The surface that this antibody Fv covered on its target, a DNA-binding MarR family transcriptional regulator from Alphaproteobacteria, had two adjoining parts. On one side, a helix ended in a short turn bearing a proline. On the other, a pair of strands was joined by a loop rich in aspartate.

Target sequence: MTSAASTPAYVLDEQIGFILRQVSQRHTTIFMTLMGEDLTPTQWAALAKLHQLGPLSQNLLGRHTAMDAATIKGVVDRLTKRGLTATSPDPDDGRRLLVALTPEGEAMVERCLPRAIAITEETLKELSAAERATLTALLQKML

Starting design: VH: EVQLVESGGGLVKPGGSLRLSCAASGYTVDGFPLHWVRQAPGKGLEWIGYILGAAHTNHYNEKFKTRFTISVDKAKNSAYLQMNSLRAEDTAVYYCTRDTHDTNVFAYWGQGTLVTVSS VL: DIQMTQSPSSLSASVGDRVTITCRASEDIGNLLAWYQQKPGKVPKLLIYDADSLQTGVPSRFSGTGSGTDYTLTISSLQPEDVATYFCQQGYIRTRTFGQGTKLEIK

This is the structural model for those sequences.
Amino acid sequence: MTSAASTPAYVLDEQIGFILRQVSQRHTTIFMTLMGEDLTPTQWAALAKLHQLGPLSQNLLGRHTAMDAATIKGVVDRLTKRGLTATSPDPDDGRRLLVALTPEGEAMVERCLPRAIAITEETLKELSAAERATLTALLQKML
Amino acid sequence: EVQLVESGGGLVKPGGSLRLSCAASGYTVDGFPLHWVRQAPGKGLEWIGYILGAAHTNHYNEKFKTRFTISVDKAKNSAYLQMNSLRAEDTAVYYCTRDTHDTNVFAYWGQGTLVTVSS
Amino acid sequence: DIQMTQSPSSLSASVGDRVTITCRASEDIGNLLAWYQQKPGKVPKLLIYDADSLQTGVPSRFSGTGSGTDYTLTISSLQPEDVATYFCQQGYIRTRTFGQGTKLEIK
Repeated sequence: MTSAASTPAYVLDEQIGFILRQVSQRHTTIFMTLMGEDLTPTQWAALAKLHQLGPLSQNLLGRHTAMDAATIKGVVDRLTKRGLTATSPDPDDGRRLLVALTPEGEAMVERCLPRAIAITEETLKELSAAERATLTALLQKML
Repeated sequence: EVQLVESGGGLVKPGGSLRLSCAASGYTVDGFPLHWVRQAPGKGLEWIGYILGAAHTNHYNEKFKTRFTISVDKAKNSAYLQMNSLRAEDTAVYYCTRDTHDTNVFAYWGQGTLVTVSS
Repeated sequence: DIQMTQSPSSLSASVGDRVTITCRASEDIGNLLAWYQQKPGKVPKLLIYDADSLQTGVPSRFSGTGSGTDYTLTISSLQPEDVATYFCQQGYIRTRTFGQGTKLEIK
């Protein structure tokens, strides 16, 4: 023993963490298939937020994309090497970087927006409109 | 201390052009987003656009995109608003602005320069 | 573009009154809302950013609340120097937009 009667049975397939990991893997596969442009989901998140908000400090961009300081730095470095973003030191605080889309980054986002919409539709295709609204609300509640 | 000073306003006839200047001091204008905002007499505030010279990026309110251009001269530490094909409704006080943290609020304002478009 | 609608367009209140001004966005702006004060003959001054954060040097009688599409600026006890026009502004998308303004006067 350990007896299942004295400890609730643990079935991996029923665990929320395992389900979320599988859903995330499915989303990533759909993303990589439909997005093109050699963009990862985190790179796209950064580009889309910069397009939405305009220039941001690197740390604020990290907060808006749910990335820690090391992760957002790596994402911005890779996007800057591709010419999609540019950075400049904050003249009031040299420890801060401002991040902005370049003209090439702007064009990339505009070209990719329809694909991002398609990725969302494919990811959620098995759900009705009501189920999508409920799922989104429940997931936001868990954040 | 950050200061912004606008100049170049005046009377212009409809269809004319005018270039406004924004002289910056206390920081390097090229390295921080600079915005233009206008206010018609007795009216509210209207955002025109921004430029970030160091990143070669800009964005405009669609209303002005074809007639107005924002630029930066790093050597003079100045920004400019080139306004073409002016109309009576472009009569306003024009401000240049900048933030203290990030680019989505306007913490520093110049004193404004008045543009009057009248026949 | 995101439209910002302020209410009321103008109001009069007495010194010591609690004053509220509302701002409604045409869509959810994620608390990325600023409030500005423009005294007669002066340039706009930032009061509140991120819906509820008080800018340095702004008196504590000013506060902001709200979420989603509905935001409120409150002056807890109106002072004579608070005579101004107040504007909200969304920073949620890079095409910034302002409310039309609320003119506040003392009775």

All structures and outcomes here were computer predictions of binding, and none was measured. Residues were numbered sequentially along each chain, without an antibody numbering scheme. Binder residues carry the label VH or VL, and unlabelled ones belong to the target.

In the starting model, VH P33, VH Y50 and VH L52 gathered around the target's P55, while VL Y92, VL R94 and VL R96 held the helix end from H51 to L53. At the target's acidic loop, VH F32 lay against P91, VH R98 paired with D92, and VH D102 paired with R96. Each step altered the best design so far, called the template.

The first step, A to L at position 55 of VH, was predicted to improve binding. The alanine, in CDR-H2, had only grazed the target's A86, A100 and T102, whereas leucine settled onto A86, T87, S88 and A100. These small strand residues probably left room for a larger nonpolar side chain to bury more surface. The variant became the template.

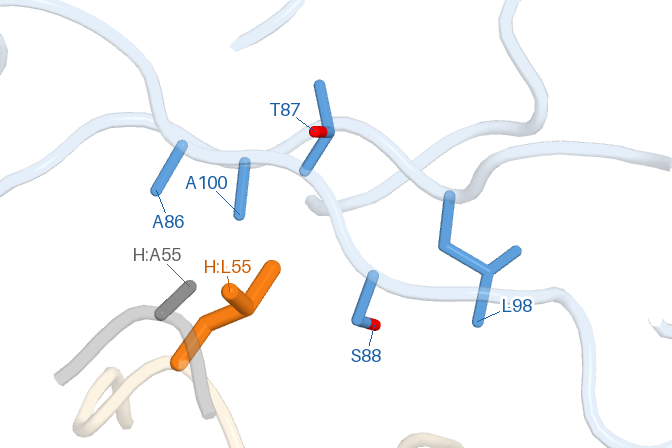
A to L at VH position 55, with the old side chain in gray, the new one in orange, and target residues A86, T87, S88, L98 and A100 in blue. In every panel, a dashed line is a polar contact in that particular model; the text counts only contacts that most of the models share.

Next door in CDR-H2, A to N at position 54 of VH left predicted binding about the same. Both side chains merely brushed the target's S88, and the added amide found no hydrogen-bond partner on the target. The template kept its alanine.

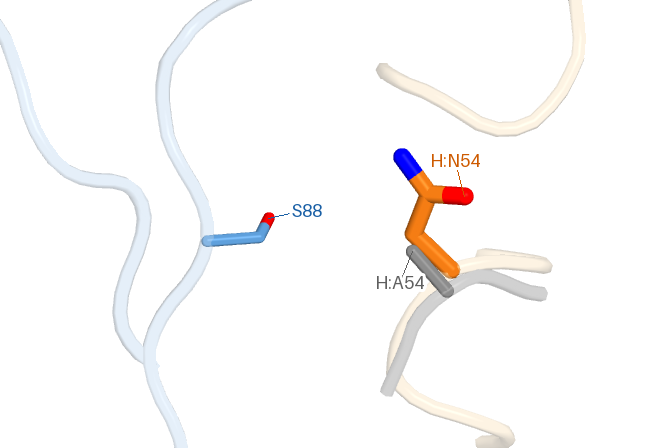
A to N at VH position 54, beside target S88.

Combining L to N at position 52 of VH with R to K at position 94 of VL was predicted to impair binding severely. The CDR-H2 leucine had rested on the target's P55. The CDR-L3 arginine had hydrogen-bonded to H51 and the Q52 backbone and formed a salt bridge with E106. The variant could not be placed reliably, so its contacts were unknown. A polar amide may have been a poor partner for the proline ring, but this step did not separate the two substitutions, and neither was kept.

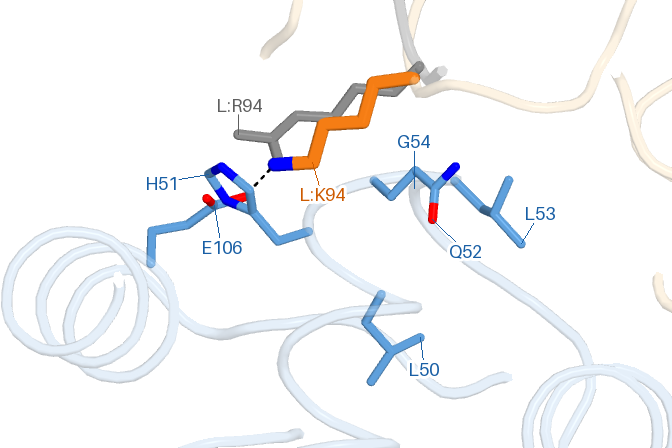
R to K at VL position 94, with target residues L50 to G54 and E106.

A large impairment was predicted for L to Q at position 55 of VH together with Y to V at position 92 of VL. The leucine had covered the target's strands, and the CDR-L3 tyrosine had lain against Q52 while making a backbone hydrogen bond to it. No dependable model of the new complex emerged. Added polarity over the strands, a smaller side chain beside Q52, or both could have been responsible. The template stood.

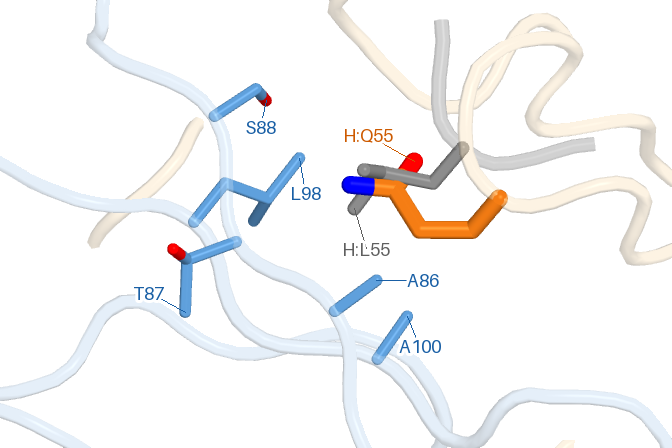
L to Q at VH position 55, with target A86, T87, S88, L98 and A100.

The next step paired F to P at position 32 with L to R at position 52, both in VH, and was predicted to impair binding greatly. In the template, the CDR-H1 phenylalanine touched the target's P91 and L98, and the leucine touched P55. With no trustworthy placement of the variant, only inference was possible: proline could have bent the loop, and arginine would have brought charge to a nonpolar contact. Both were discarded.

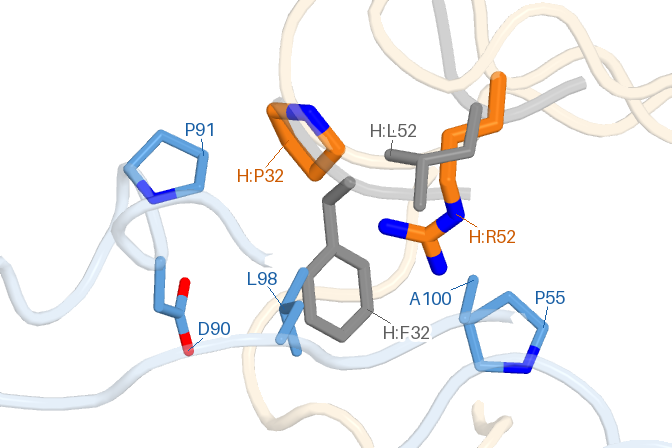
F to P at VH position 32 and L to R at VH position 52, with target P55, D90, P91, L98 and A100.

With T to F at position 103 of VH and R to Y at position 94 of VL, predicted binding was sharply impaired. The CDR-H3 threonine had scarcely reached the target's L60, while the arginine had been closely engaged with H51, Q52 and E106. How the variant sat was uncertain. Tyrosine could not have supplied the arginine's charge, although the new bulk in CDR-H3 might also have interfered. The pair was dropped.

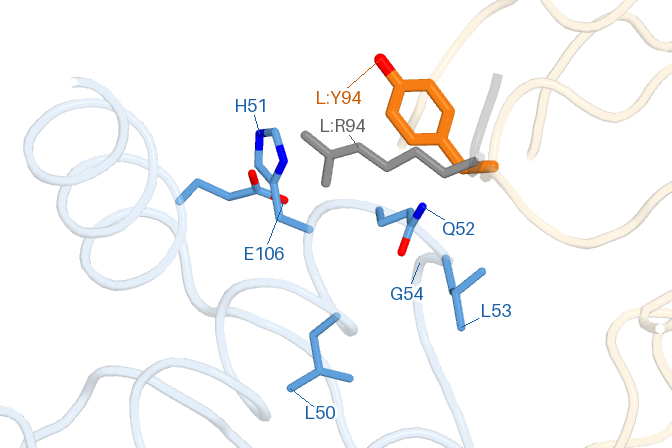
R to Y at VL position 94, with target residues L50 to G54 and E106.

Changing F to W at position 32 of VH made no appreciable difference to predicted binding. The larger ring kept the contacts with the target's P91 and L98 and extended to D90, and VH L52 gained a contact with L98. The site evidently had room for tryptophan, but the extra contacts brought no clear benefit, and phenylalanine stayed.

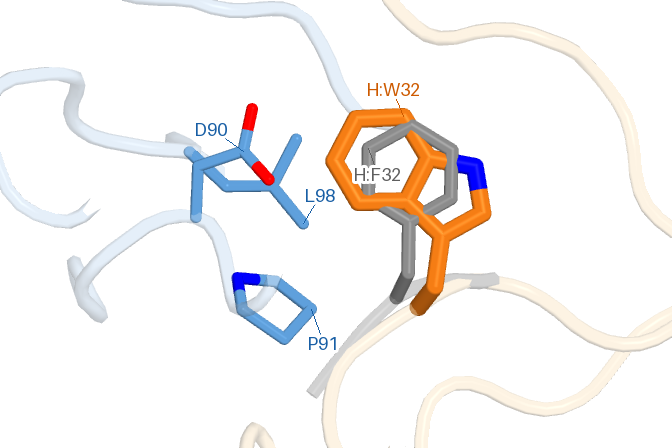
F to W at VH position 32, with target D90, P91 and L98.

On its own, R to F at position 94 of VL was predicted to impair binding heavily. Phenylalanine offered neither a side-chain hydrogen bond for the target's H51 nor a charge for E106, and the variant found no convincing position. Together with the earlier tyrosine variant, this suggested that a rigid aromatic ring suited the helix end less well than a flexible, positively charged chain. The template was retained.

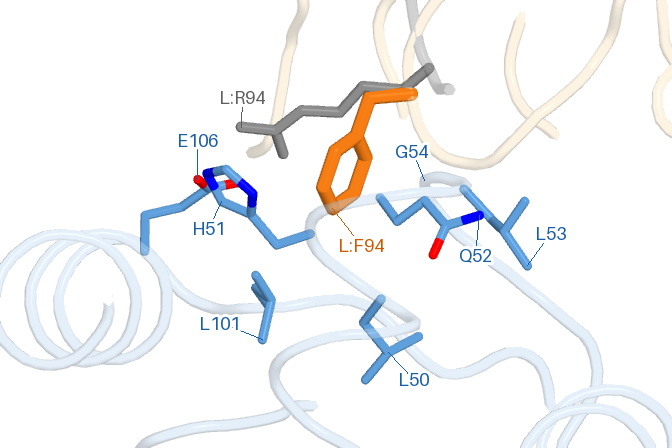
R to F at VL position 94, laid onto the template's pose, with target residues L50 to G54, L101 and E106.

When L to F at position 55 of VH accompanied Y to R at position 92 of VL, the prediction was for greatly impaired binding. The original residues had lain on the target's strands and on Q52, respectively, and their replacements could not be located with confidence. Phenylalanine may have fitted the strands poorly, or arginine may have been a poor substitute for the tyrosine ring. Neither was carried forward.

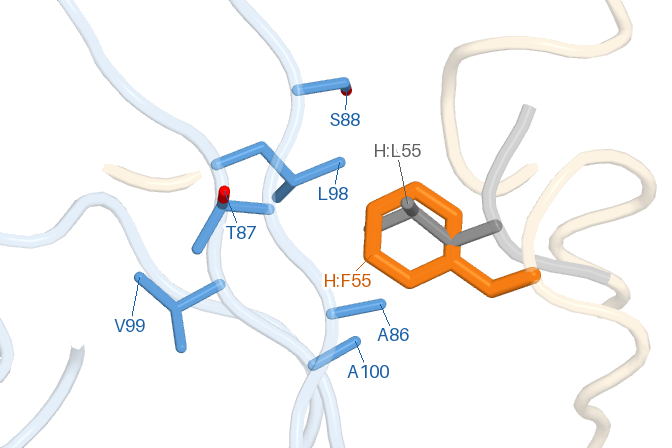
L to F at VH position 55, with target A86, T87, S88, L98, V99 and A100.

The single substitution Y to R at position 50 of VH was predicted to impair binding severely. This CDR-H2 tyrosine had formed part of the cluster around the target's P55. No reliable complex was obtained, but a likely cost was burying a charge against a proline that could not compensate for it. The template did not change.

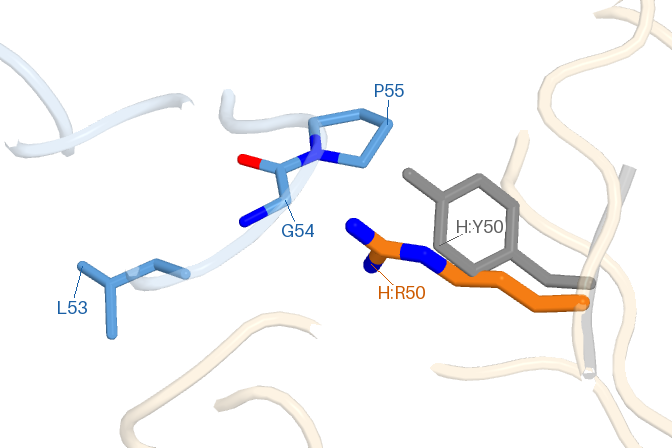
Y to R at VH position 50, laid onto the template's pose, with target L53, G54 and P55.

Pairing Y to L at position 50 with H to R at position 101, both in VH, was predicted to improve binding. Leucine preserved the contact with the target's P55, so an aromatic ring was apparently unnecessary there. In CDR-H3, the histidine had hydrogen-bonded to the target's D90 and R96. Arginine lay against both and formed a salt bridge with D90, although this put its charge near that of R96. Elsewhere, VH T57 gained contact with A100 and VL R94 lost contact with G54. A positive charge plausibly suited the acidic loop, but the gain could not be assigned to either substitution alone. Both entered the template.

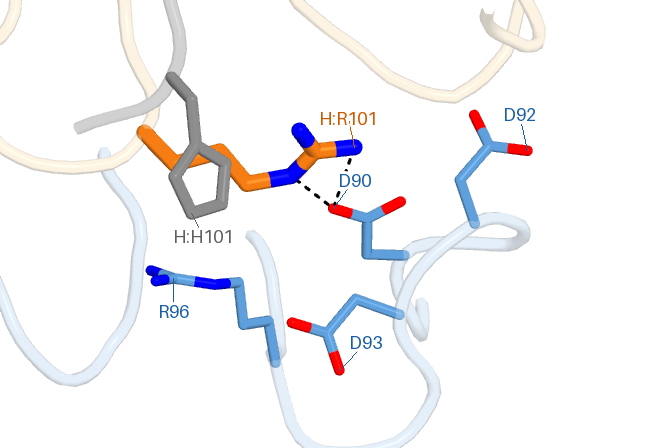
H to R at VH position 101, with target D90, D92, D93 and R96.

Exchanging isomers, L to I at position 55 of VH, was predicted to impair binding greatly. Isoleucine still met the target's A86, T87, S88 and A100, but missed V99, which leucine reached in this template. VH R101 also lost its contact with the target's R96. Branching nearer the backbone may have kept the side chain from lying as well across the strands, though such modest changes hardly explained the size of the loss. Leucine remained.

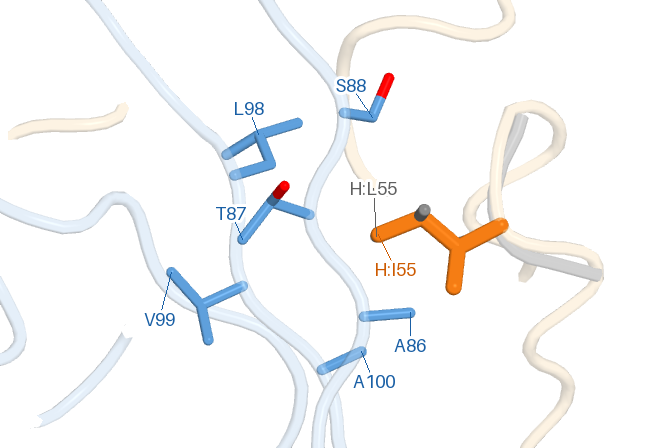
L to I at VH position 55, with target A86, T87, S88, L98, V99 and A100.

For F to H at position 32 of VH with R to K at position 94 of VL, the prediction was improved binding. The phenylalanine had by then only skimmed the target's L98, and histidine made similarly faint contact with D90 and R96. Lysine kept the hydrogen bonds to the backbone of H51 and Q52 and lay against L53 and G54, giving up the arginine's packing against H51 and its salt bridge with E106. VH R101 switched its salt bridge from D90 to D93, and VL R96 lost its hydrogen bond to L53.

These exchanges did not clearly account for the gain or show which substitution produced it. Lysine was at least acceptable in this setting, which cast suspicion on the asparagine at VH position 52 in the earlier pairing. The variant became the template.

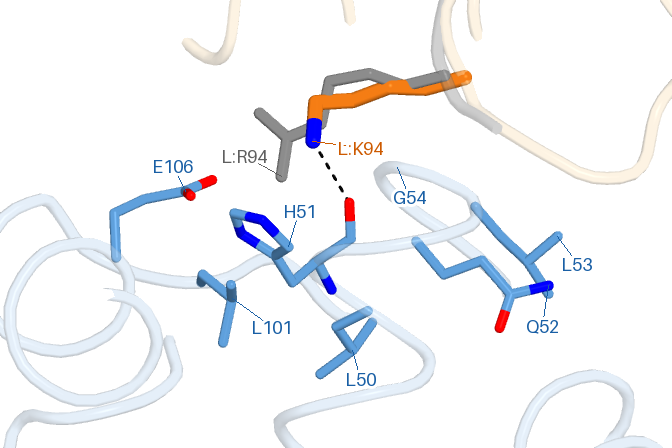
R to K at VL position 94, with target residues L50 to G54, L101 and E106.

Two substitutions in CDR-H1, T to I at position 28 and G to T at position 31 of VH, were predicted to impair binding sharply. The original threonine had touched the target's P91 and hydrogen-bonded to D92 through both backbone and side chain, whereas isoleucine made no lasting contact. The glycine's backbone hydrogen bond to the target's R96 gave way to a threonine contact with P91. VH L52 and VH L55 also lost L98, and VH T57 lost P55, although VL K94 gained a salt bridge with E106. Losing polar anchors on the acidic loop may have shifted the neighbouring CDR-H2 as well. The pair was not kept.

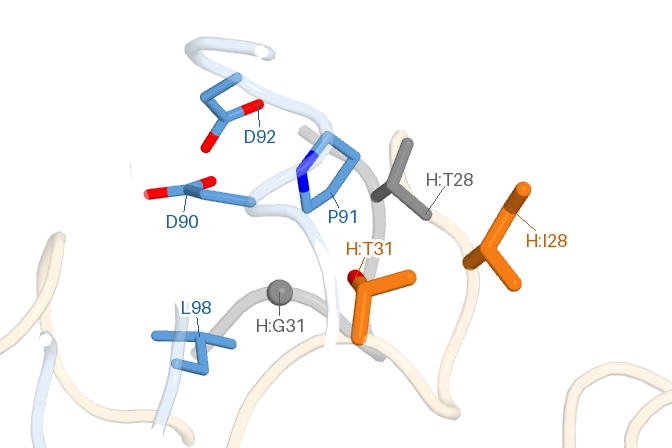
T to I at VH position 28 and G to T at VH position 31, with target D90, P91, D92 and L98.

Together, L to M at position 50 and L to I at position 55 of VH were predicted to impair binding heavily. Methionine maintained the contact with the target's P55, but isoleucine lost the leucine's contacts with L98 and V99. VH T28 also let go of P91 and D92, while VH R101 gained contact with D90 and VL K94 paired with E106. Isoleucine was the likelier cause, given its earlier effect alone, though a contribution from methionine could not be excluded. The template was left as it was.

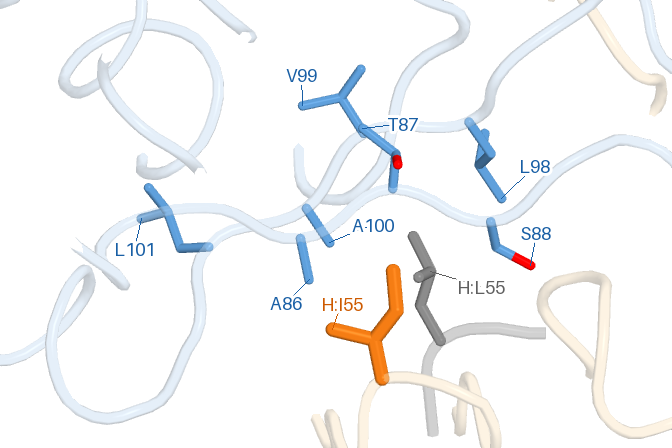
L to I at VH position 55, with target residues A86 to S88 and L98 to L101.

The best design overall thus carried VH H32, VH L50, VH L55, VH R101 and VL K94. It was predicted to bind far better than the starting design, with moderate confidence in the modelled interface.

Final design: VH: EVQLVESGGGLVKPGGSLRLSCAASGYTVDGHPLHWVRQAPGKGLEWIGLILGALHTNHYNEKFKTRFTISVDKAKNSAYLQMNSLRAEDTAVYYCTRDTRDTNVFAYWGQGTLVTVSS VL: DIQMTQSPSSLSASVGDRVTITCRASEDIGNLLAWYQQKPGKVPKLLIYDADSLQTGVPSRFSGTGSGTDYTLTISSLQPEDVATYFCQQGYIKTRTFGQGTKLEIK

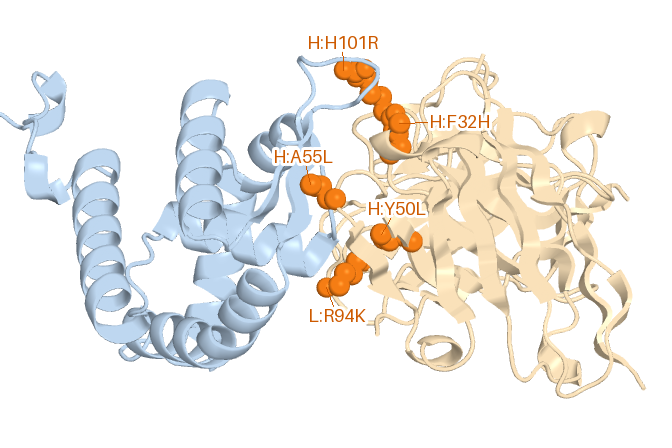
The whole final complex, with the target in pale blue, the binder in pale orange, and side chains that differ from the start as orange spheres.

The predictions favored a nonpolar centre supplied by CDR-H2. Leucine at VH position 55, spanning the target's two strands, had the clearest support: it outperformed both alanine and isoleucine directly, while glutamine and phenylalanine fared poorly in pairs. Around the target's P55, the favored design had leucines at VH positions 50 and 52. Arginine was one to avoid at the former, and polar or charged residues probably at the latter.

On either side of that centre, the predictions favored polar anchors. At the acidic loop, these were hydrogen bonds from VH T28 and VH G31, a positive VH R101 near the aspartates, and a negative VH D102 opposite the target's R96. VH position 32 accepted several ring-bearing aromatic side chains. At the helix end, the favored arrangement was VL Y92 against Q52, though it was only ever replaced in pairs, and a flexible, positive side chain at VL position 94, where aromatic rings were best avoided. A salt bridge to E106 was neither required nor sufficient for good predicted binding, whereas hydrogen bonds to the backbone of H51 and Q52 persisted in every template.